A patch of carboxylates, amides and hydroxyls is a difficult thing to bind, because water already serves those groups well. This site, on a Mutator family transposase from Nocardia (possibly a single domain of it), combines a cluster of aspartates, a little hydrophobic helix surface and a polar tail. A binder has to replace the hydrogen bonds of the water it displaces.

Target sequence: MANEEDKHISEVVTRLEQRYPQIDADTVADIVHNAFQHFATSPIREFVPLLVERNADRVLSNSS

Starting antibody Fv: VH: QVQLVQSGAEVKKPGASVKVSCKASGYTFTDFNIHWVRQAPGQGLEWMGYINAEDGDTKYAQNFQDRVTMTRDTSISTAYMELSRLRSDDTAVYYCARGSVAPHLSGLFRYWGQGTTVTVSS VL: DIVMSQSPSSLSASVGDRVTITCKSSQSLYDSEFEENMLAWYQQKPGKSPKLLIYWASYRGSGVPDRFSGSGSGTDFTLTISSLQPEDFATYYCQQSYSPITFGQGTKLEIK

HC and LC mark the binder's heavy and light chains, and numbering is sequential along each chain. All structures and binding changes here are computed predictions, not measurements. Each variant is compared with its parent, the best design up to that point.

## HC 100 and LC 62

Following HC p.Ser100Lys + LC p.Ser62Phe, predicted binding is reduced. In the parent, HC Ser100 hydrogen-bonds to the backbone of target Gln22, while LC Ser62 rests against target Asp26 and bonds through its backbone to Asp30. The variant cannot be placed reliably on the target. Larger side chains may crowd these spots, but neither substitution can be blamed alone.

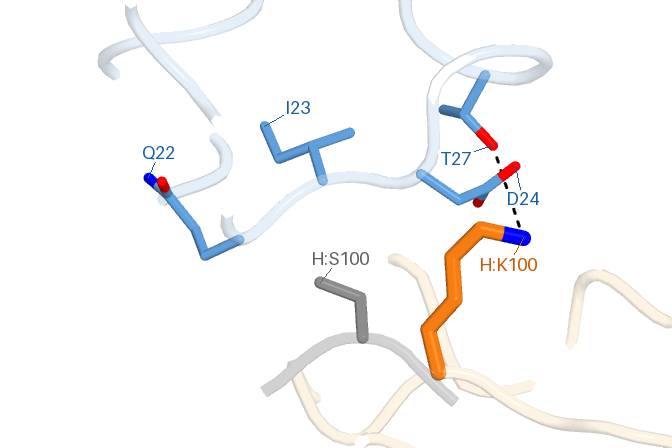
HC p.Ser100Lys, with the old side chain in gray, the new one in orange, and target Gln22, Ile23, Asp24 and Thr27 in blue. Dashes in these pictures mark polar contacts in a single prediction; the text goes by what most predictions agree on, which may be fewer bonds.

## HC 104

For HC p.His104Gln, the predicted call is reduced binding. The histidine, in CDR-H3, lies against target Ser63 and hydrogen-bonds to both its side chain and its backbone. Glutamine can also form hydrogen bonds, yet yields no dependable pose, suggesting that polarity alone is not enough.

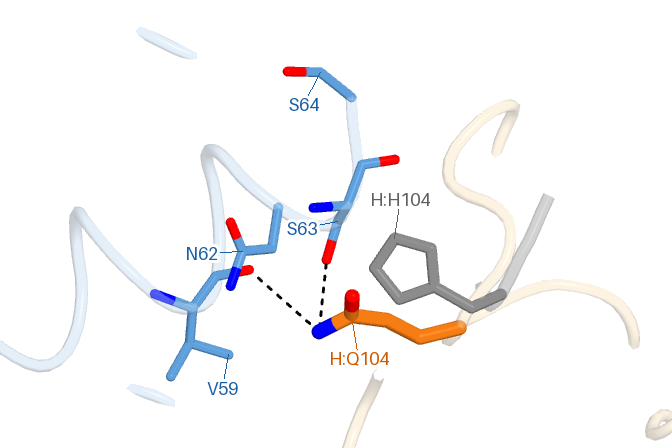
HC p.His104Gln near target Val59, Asn62, Ser63 and Ser64.

## LC 55 and LC 62

The binder with LC p.Tyr55Gly + LC p.Ser62Glu is a weaker predicted hit than the parent. Framework residue LC Tyr55 originally sits against target Asp30, which LC Ser62 also contacts. The variant's binding geometry is uncertain. Losing the ring could hurt, as could bringing a negative charge near target Asp26 and Asp30.

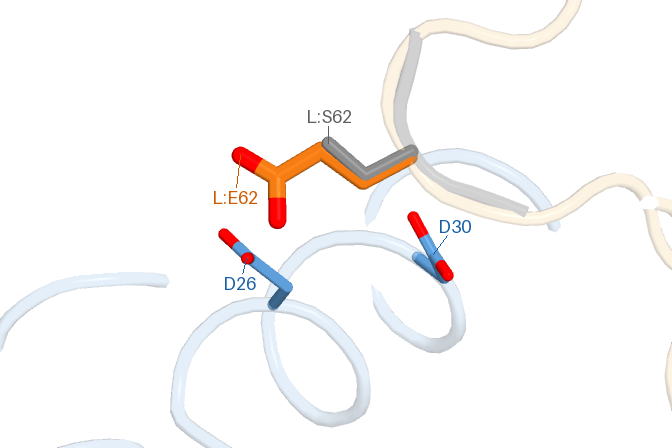
LC p.Ser62Glu, overlaid on the parent's pose, with target Asp26 and Asp30.

## LC 34

LC p.Phe34Leu improves modelled affinity, and this variant becomes the parent. The CDR-L1 phenylalanine touches target Asn62, whereas leucine reaches both Asn62 and Ser63. Elsewhere, HC Pro103 gains contact with target Ser64, LC Trp56 meets target Ser63, and HC His104 forms a backbone-to-backbone hydrogen bond with that same serine. The smaller side chain may let the target's tail settle closer.

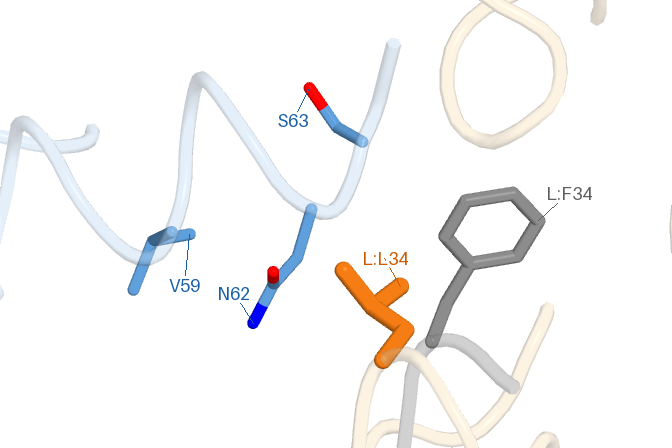
LC p.Phe34Leu beside target Val59, Asn62 and Ser63.

## Histidine at LC 34

The LC p.Leu34His variant's predicted affinity stays about level with the parent's, so leucine remains. Histidine trades packing against target Asn62 and Ser63 for a hydrogen bond to Asn62. HC His104 gains a bond to the target backbone at Val59 but loses those at Asn62 and Ser63, and HC Val101 leaves target Gln22. The gains and losses plausibly cancel.

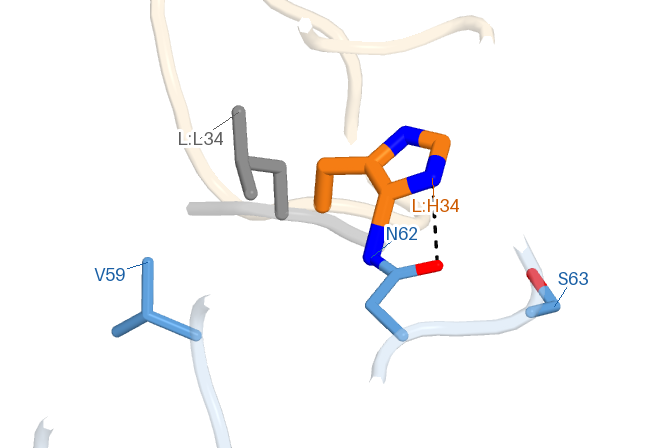
LC p.Leu34His beside target Val59, Asn62 and Ser63.

## HC 32 and HC 104

Following HC p.Phe32Tyr + HC p.His104Lys, computed binding is enhanced, and both substitutions are carried forward. In CDR-H1, tyrosine only grazes target Gln22, Ile23 and Asp24, where phenylalanine packs. Lysine keeps the packing and backbone bond with target Ser63 but drops the bond to Asn62.

A salt bridge appears between LC Glu35 and target Arg58, while HC Val101 and HC Arg110 lose packing against target Gln22 and Thr27, respectively. The bridge may help, as may added positive charge near an acidic target, but the two substitutions' contributions cannot be separated.

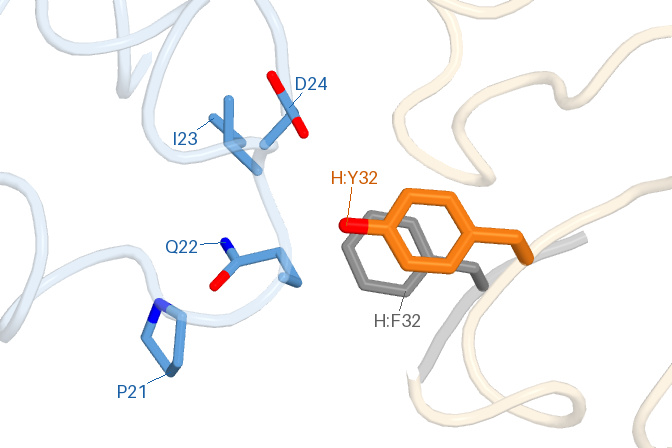
HC p.Phe32Tyr with target Pro21, Gln22, Ile23 and Asp24.

## LC 61

For LC p.Gly61Ala, the prediction is enhanced binding, and alanine joins the parent. Old and new residues alike only skim target Asp30, so the contacts do not explain the gain. Alanine allows fewer backbone conformations than glycine and might steady this stretch of CDR-L2.

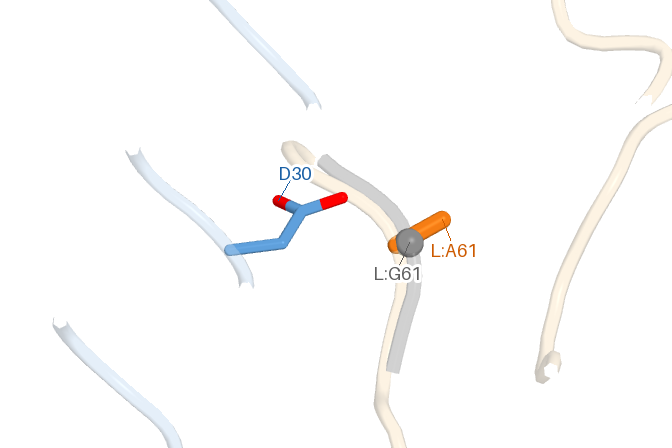
LC p.Gly61Ala near target Asp30.

## HC 108

The binder with HC p.Leu108Gly is predicted to be far weaker than the parent. This CDR-H3 leucine hardly reaches target Thr27, yet with glycine no convincing complex emerges. The side chain may support the loop's shape from within, a job that flexible glycine would do poorly.

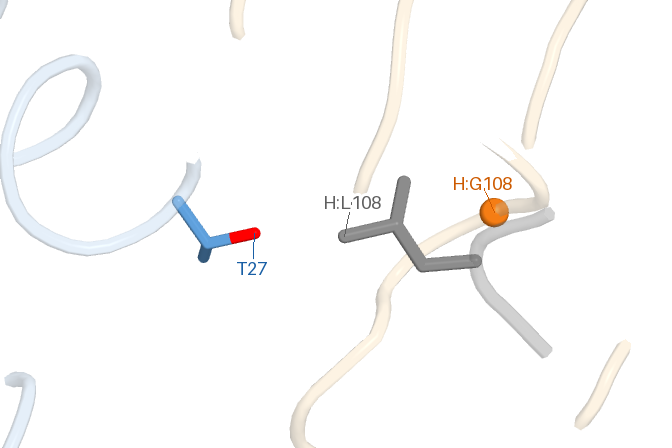
HC p.Leu108Gly near target Thr27.

## HC 102

HC p.Ala102Tyr leaves expected affinity essentially as is and is not kept. Alanine, in CDR-H3, brushes target Ser63 and Ser64, while tyrosine packs against Gln22 and Ser64. However, HC Pro103 loses target Ser64, HC Lys104 loses its backbone bond to target Ser63, and HC Leu105 loses target Thr27. The ring seems to gain contact at its neighbours' expense.

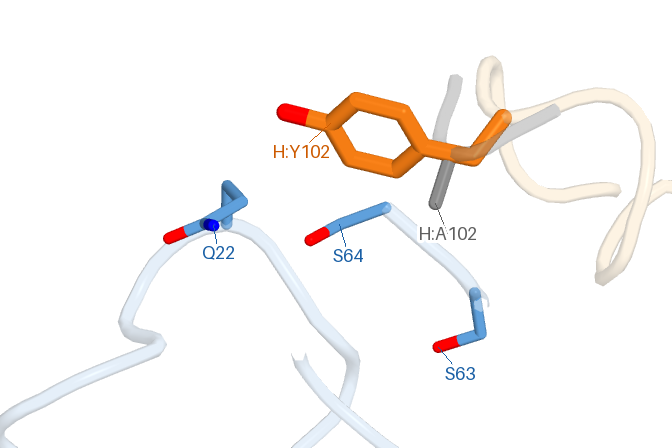
HC p.Ala102Tyr with target Gln22, Ser63 and Ser64.

## HC 110

The HC p.Arg110Leu variant's predicted affinity sinks far below the parent's. This CDR-H3 arginine forms salt bridges with target Asp24 and Asp30, lies against Asp26 and hydrogen-bonds to Thr27. Leucine's side chain offers neither charge nor hydrogen bonds, which probably explains why the variant has no well-defined pose.

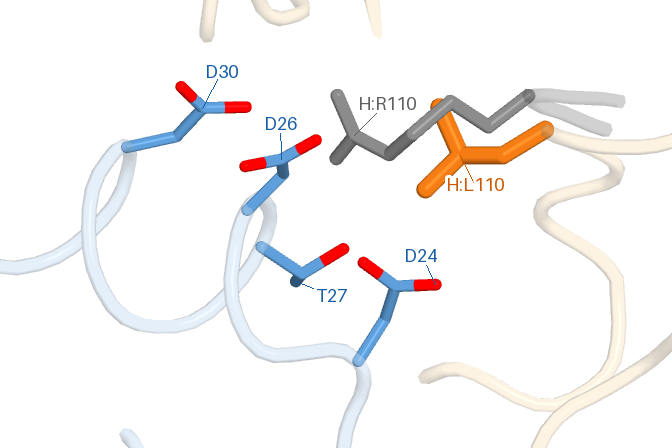
HC p.Arg110Leu among target Asp24, Asp26, Thr27 and Asp30.

## Serine at HC 104

Following HC p.Lys104Ser, modelled binding is reduced. Serine still touches target Ser63 and bonds to its backbone, but the backbone-to-backbone pairing is gone, along with HC Pro103's contact with target Ser64. Taken with the glutamine result, this hints that the position prefers a side chain able to carry positive charge, although lysine shows no salt bridge here.

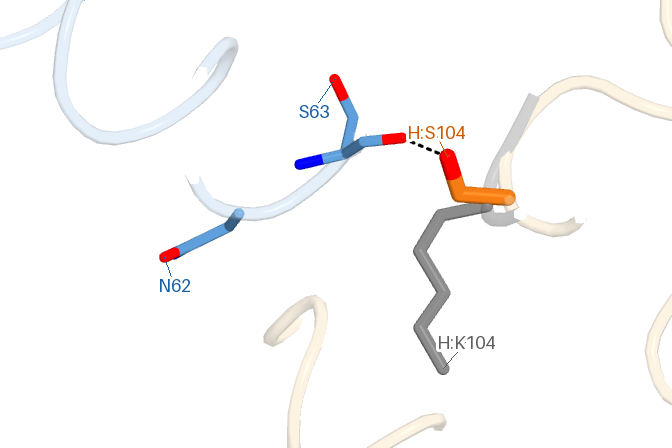
HC p.Lys104Ser beside target Asn62 and Ser63.

## Isoleucine at HC 108

For HC p.Leu108Ile, the predicted call is enhanced binding, making this the new parent. Leucine's glancing touch on target Thr27 gives way to no persistent target contact, so the benefit is presumably indirect. Unlike glycine, isoleucine preserves hydrophobic bulk, and its branch close to the backbone may brace the loop better than leucine does.

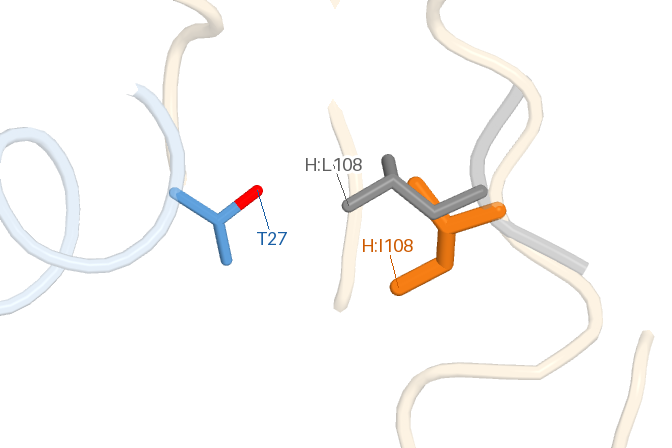
HC p.Leu108Ile near target Thr27.

## Threonine at HC 110

The binder with HC p.Arg110Thr is a far weaker computed hit than the parent. Arginine's bridges to target Asp24 and Asp30 vanish, and threonine makes no lasting contact in their place. It is polar, but uncharged and apparently too short to reach.

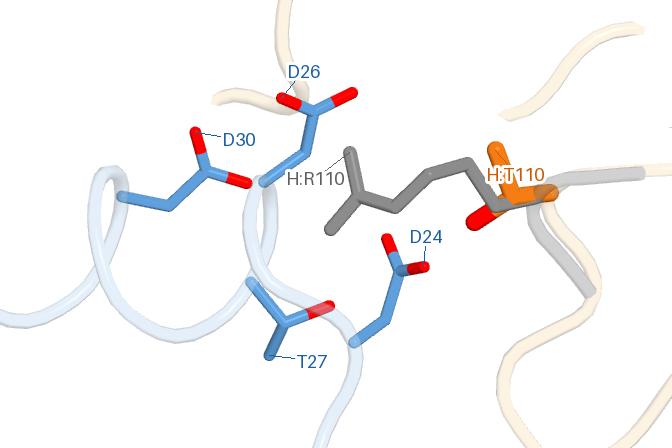
HC p.Arg110Thr with target Asp24, Asp26, Thr27 and Asp30.

## Serine at HC 110

HC p.Arg110Ser greatly weakens predicted affinity. Serine holds neither the target's aspartates nor its Thr27. With leucine, threonine and serine all falling far short, the likely requirement is arginine's long reach and a charged group that can serve several partners at once.

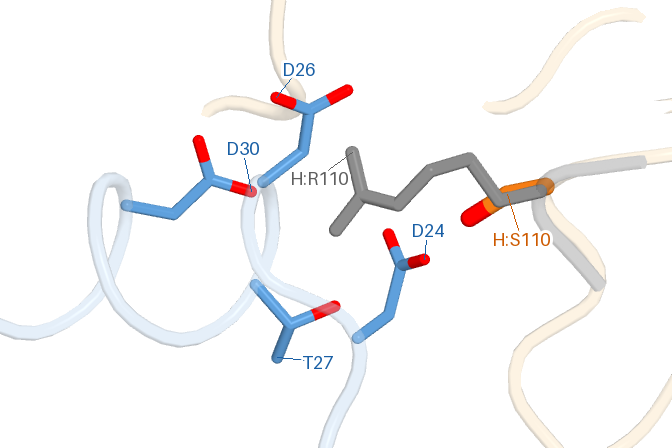
HC p.Arg110Ser with target Asp24, Asp26, Thr27 and Asp30.

## HC 111

The HC p.Tyr111Arg variant's modelled affinity stays roughly level with the parent's, and tyrosine is retained. At this CDR-H3 position, a hydrogen bond to target Asp26 becomes a salt bridge. HC Arg110 gains packing against target Thr27, while LC Glu33 loses its backbone bond to target Asn62. The new ion pair may only just repay the cost of shedding water.

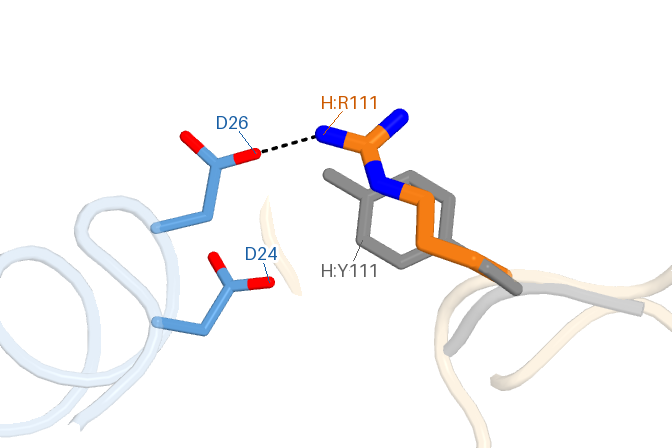
HC p.Tyr111Arg near target Asp24 and Asp26.

## HC 98 and LC 34

Following HC p.Arg98Asn + LC p.Leu34Ser, predicted binding is reduced, and the parent stands. Asparagine, at the base of CDR-H3, supplies no steady contact to replace the salt bridge to target Asp24. Serine gives up leucine's packing against target Asn62 and Ser63 and scarcely reaches Asn62, which also loses its bond to LC Glu33. Either substitution, or both, could account for the drop.

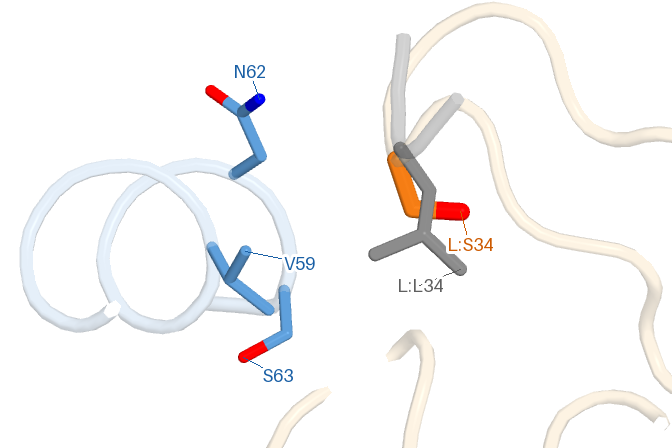
LC p.Leu34Ser beside target Val59, Asn62 and Ser63.

## The design and its target

The best design overall carries HC p.Phe32Tyr + HC p.His104Lys + HC p.Leu108Ile + LC p.Phe34Leu + LC p.Gly61Ala. It is predicted to bind far better than the start, and its interface is modelled with confidence.

Final sequence: VH: QVQLVQSGAEVKKPGASVKVSCKASGYTFTDYNIHWVRQAPGQGLEWMGYINAEDGDTKYAQNFQDRVTMTRDTSISTAYMELSRLRSDDTAVYYCARGSVAPKLSGIFRYWGQGTTVTVSS VL: DIVMSQSPSSLSASVGDRVTITCKSSQSLYDSELEENMLAWYQQKPGKSPKLLIYWASYRASGVPDRFSGSGSGTDFTLTISSLQPEDFATYYCQQSYSPITFGQGTKLEIK

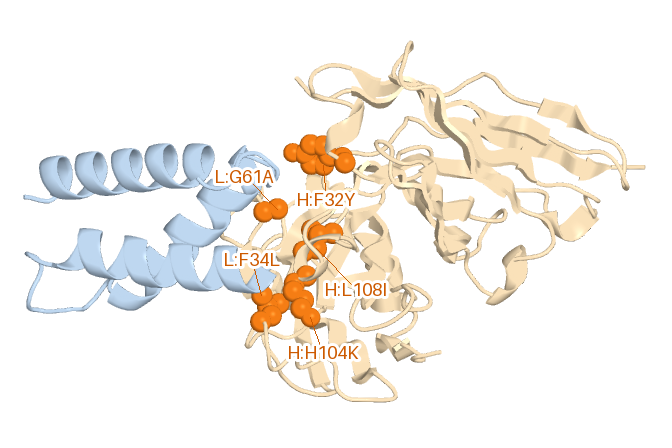
The whole final complex, with the target in pale blue, the binder in pale orange, and side chains that differ from the start as orange spheres.

Above all, the predictions favor arginine at HC 110, spanning target Asp24 and Asp30. Around it, HC Arg98 pairs with target Asp24, either tyrosine or arginine at HC 111 serves target Asp26, and LC Tyr55 and LC Ser62 hold target Asp30. The evidence for HC 98, LC 55 and LC 62 comes only from paired substitutions. LC Trp56 and LC Tyr59, neither of them varied, lay aromatic rings over target Ile31.

At the target's tail, the predictions favor lysine at HC 104 and a medium-sized residue, leucine or histidine, at LC 34, with LC Glu35 meeting target Arg58. Where direct contact is minimal, they prefer isoleucine at HC 108 and alanine at LC 61, possibly to support loop shape.

They argue against neutral replacements at HC 110, glycine at HC 108, and glutamine or serine at HC 104. Less certainly, they disfavor lysine at HC 100 and bulky or acidic residues at LC 62. An extra ring or salt bridge need not improve predicted binding, particularly when existing contacts slip as it forms.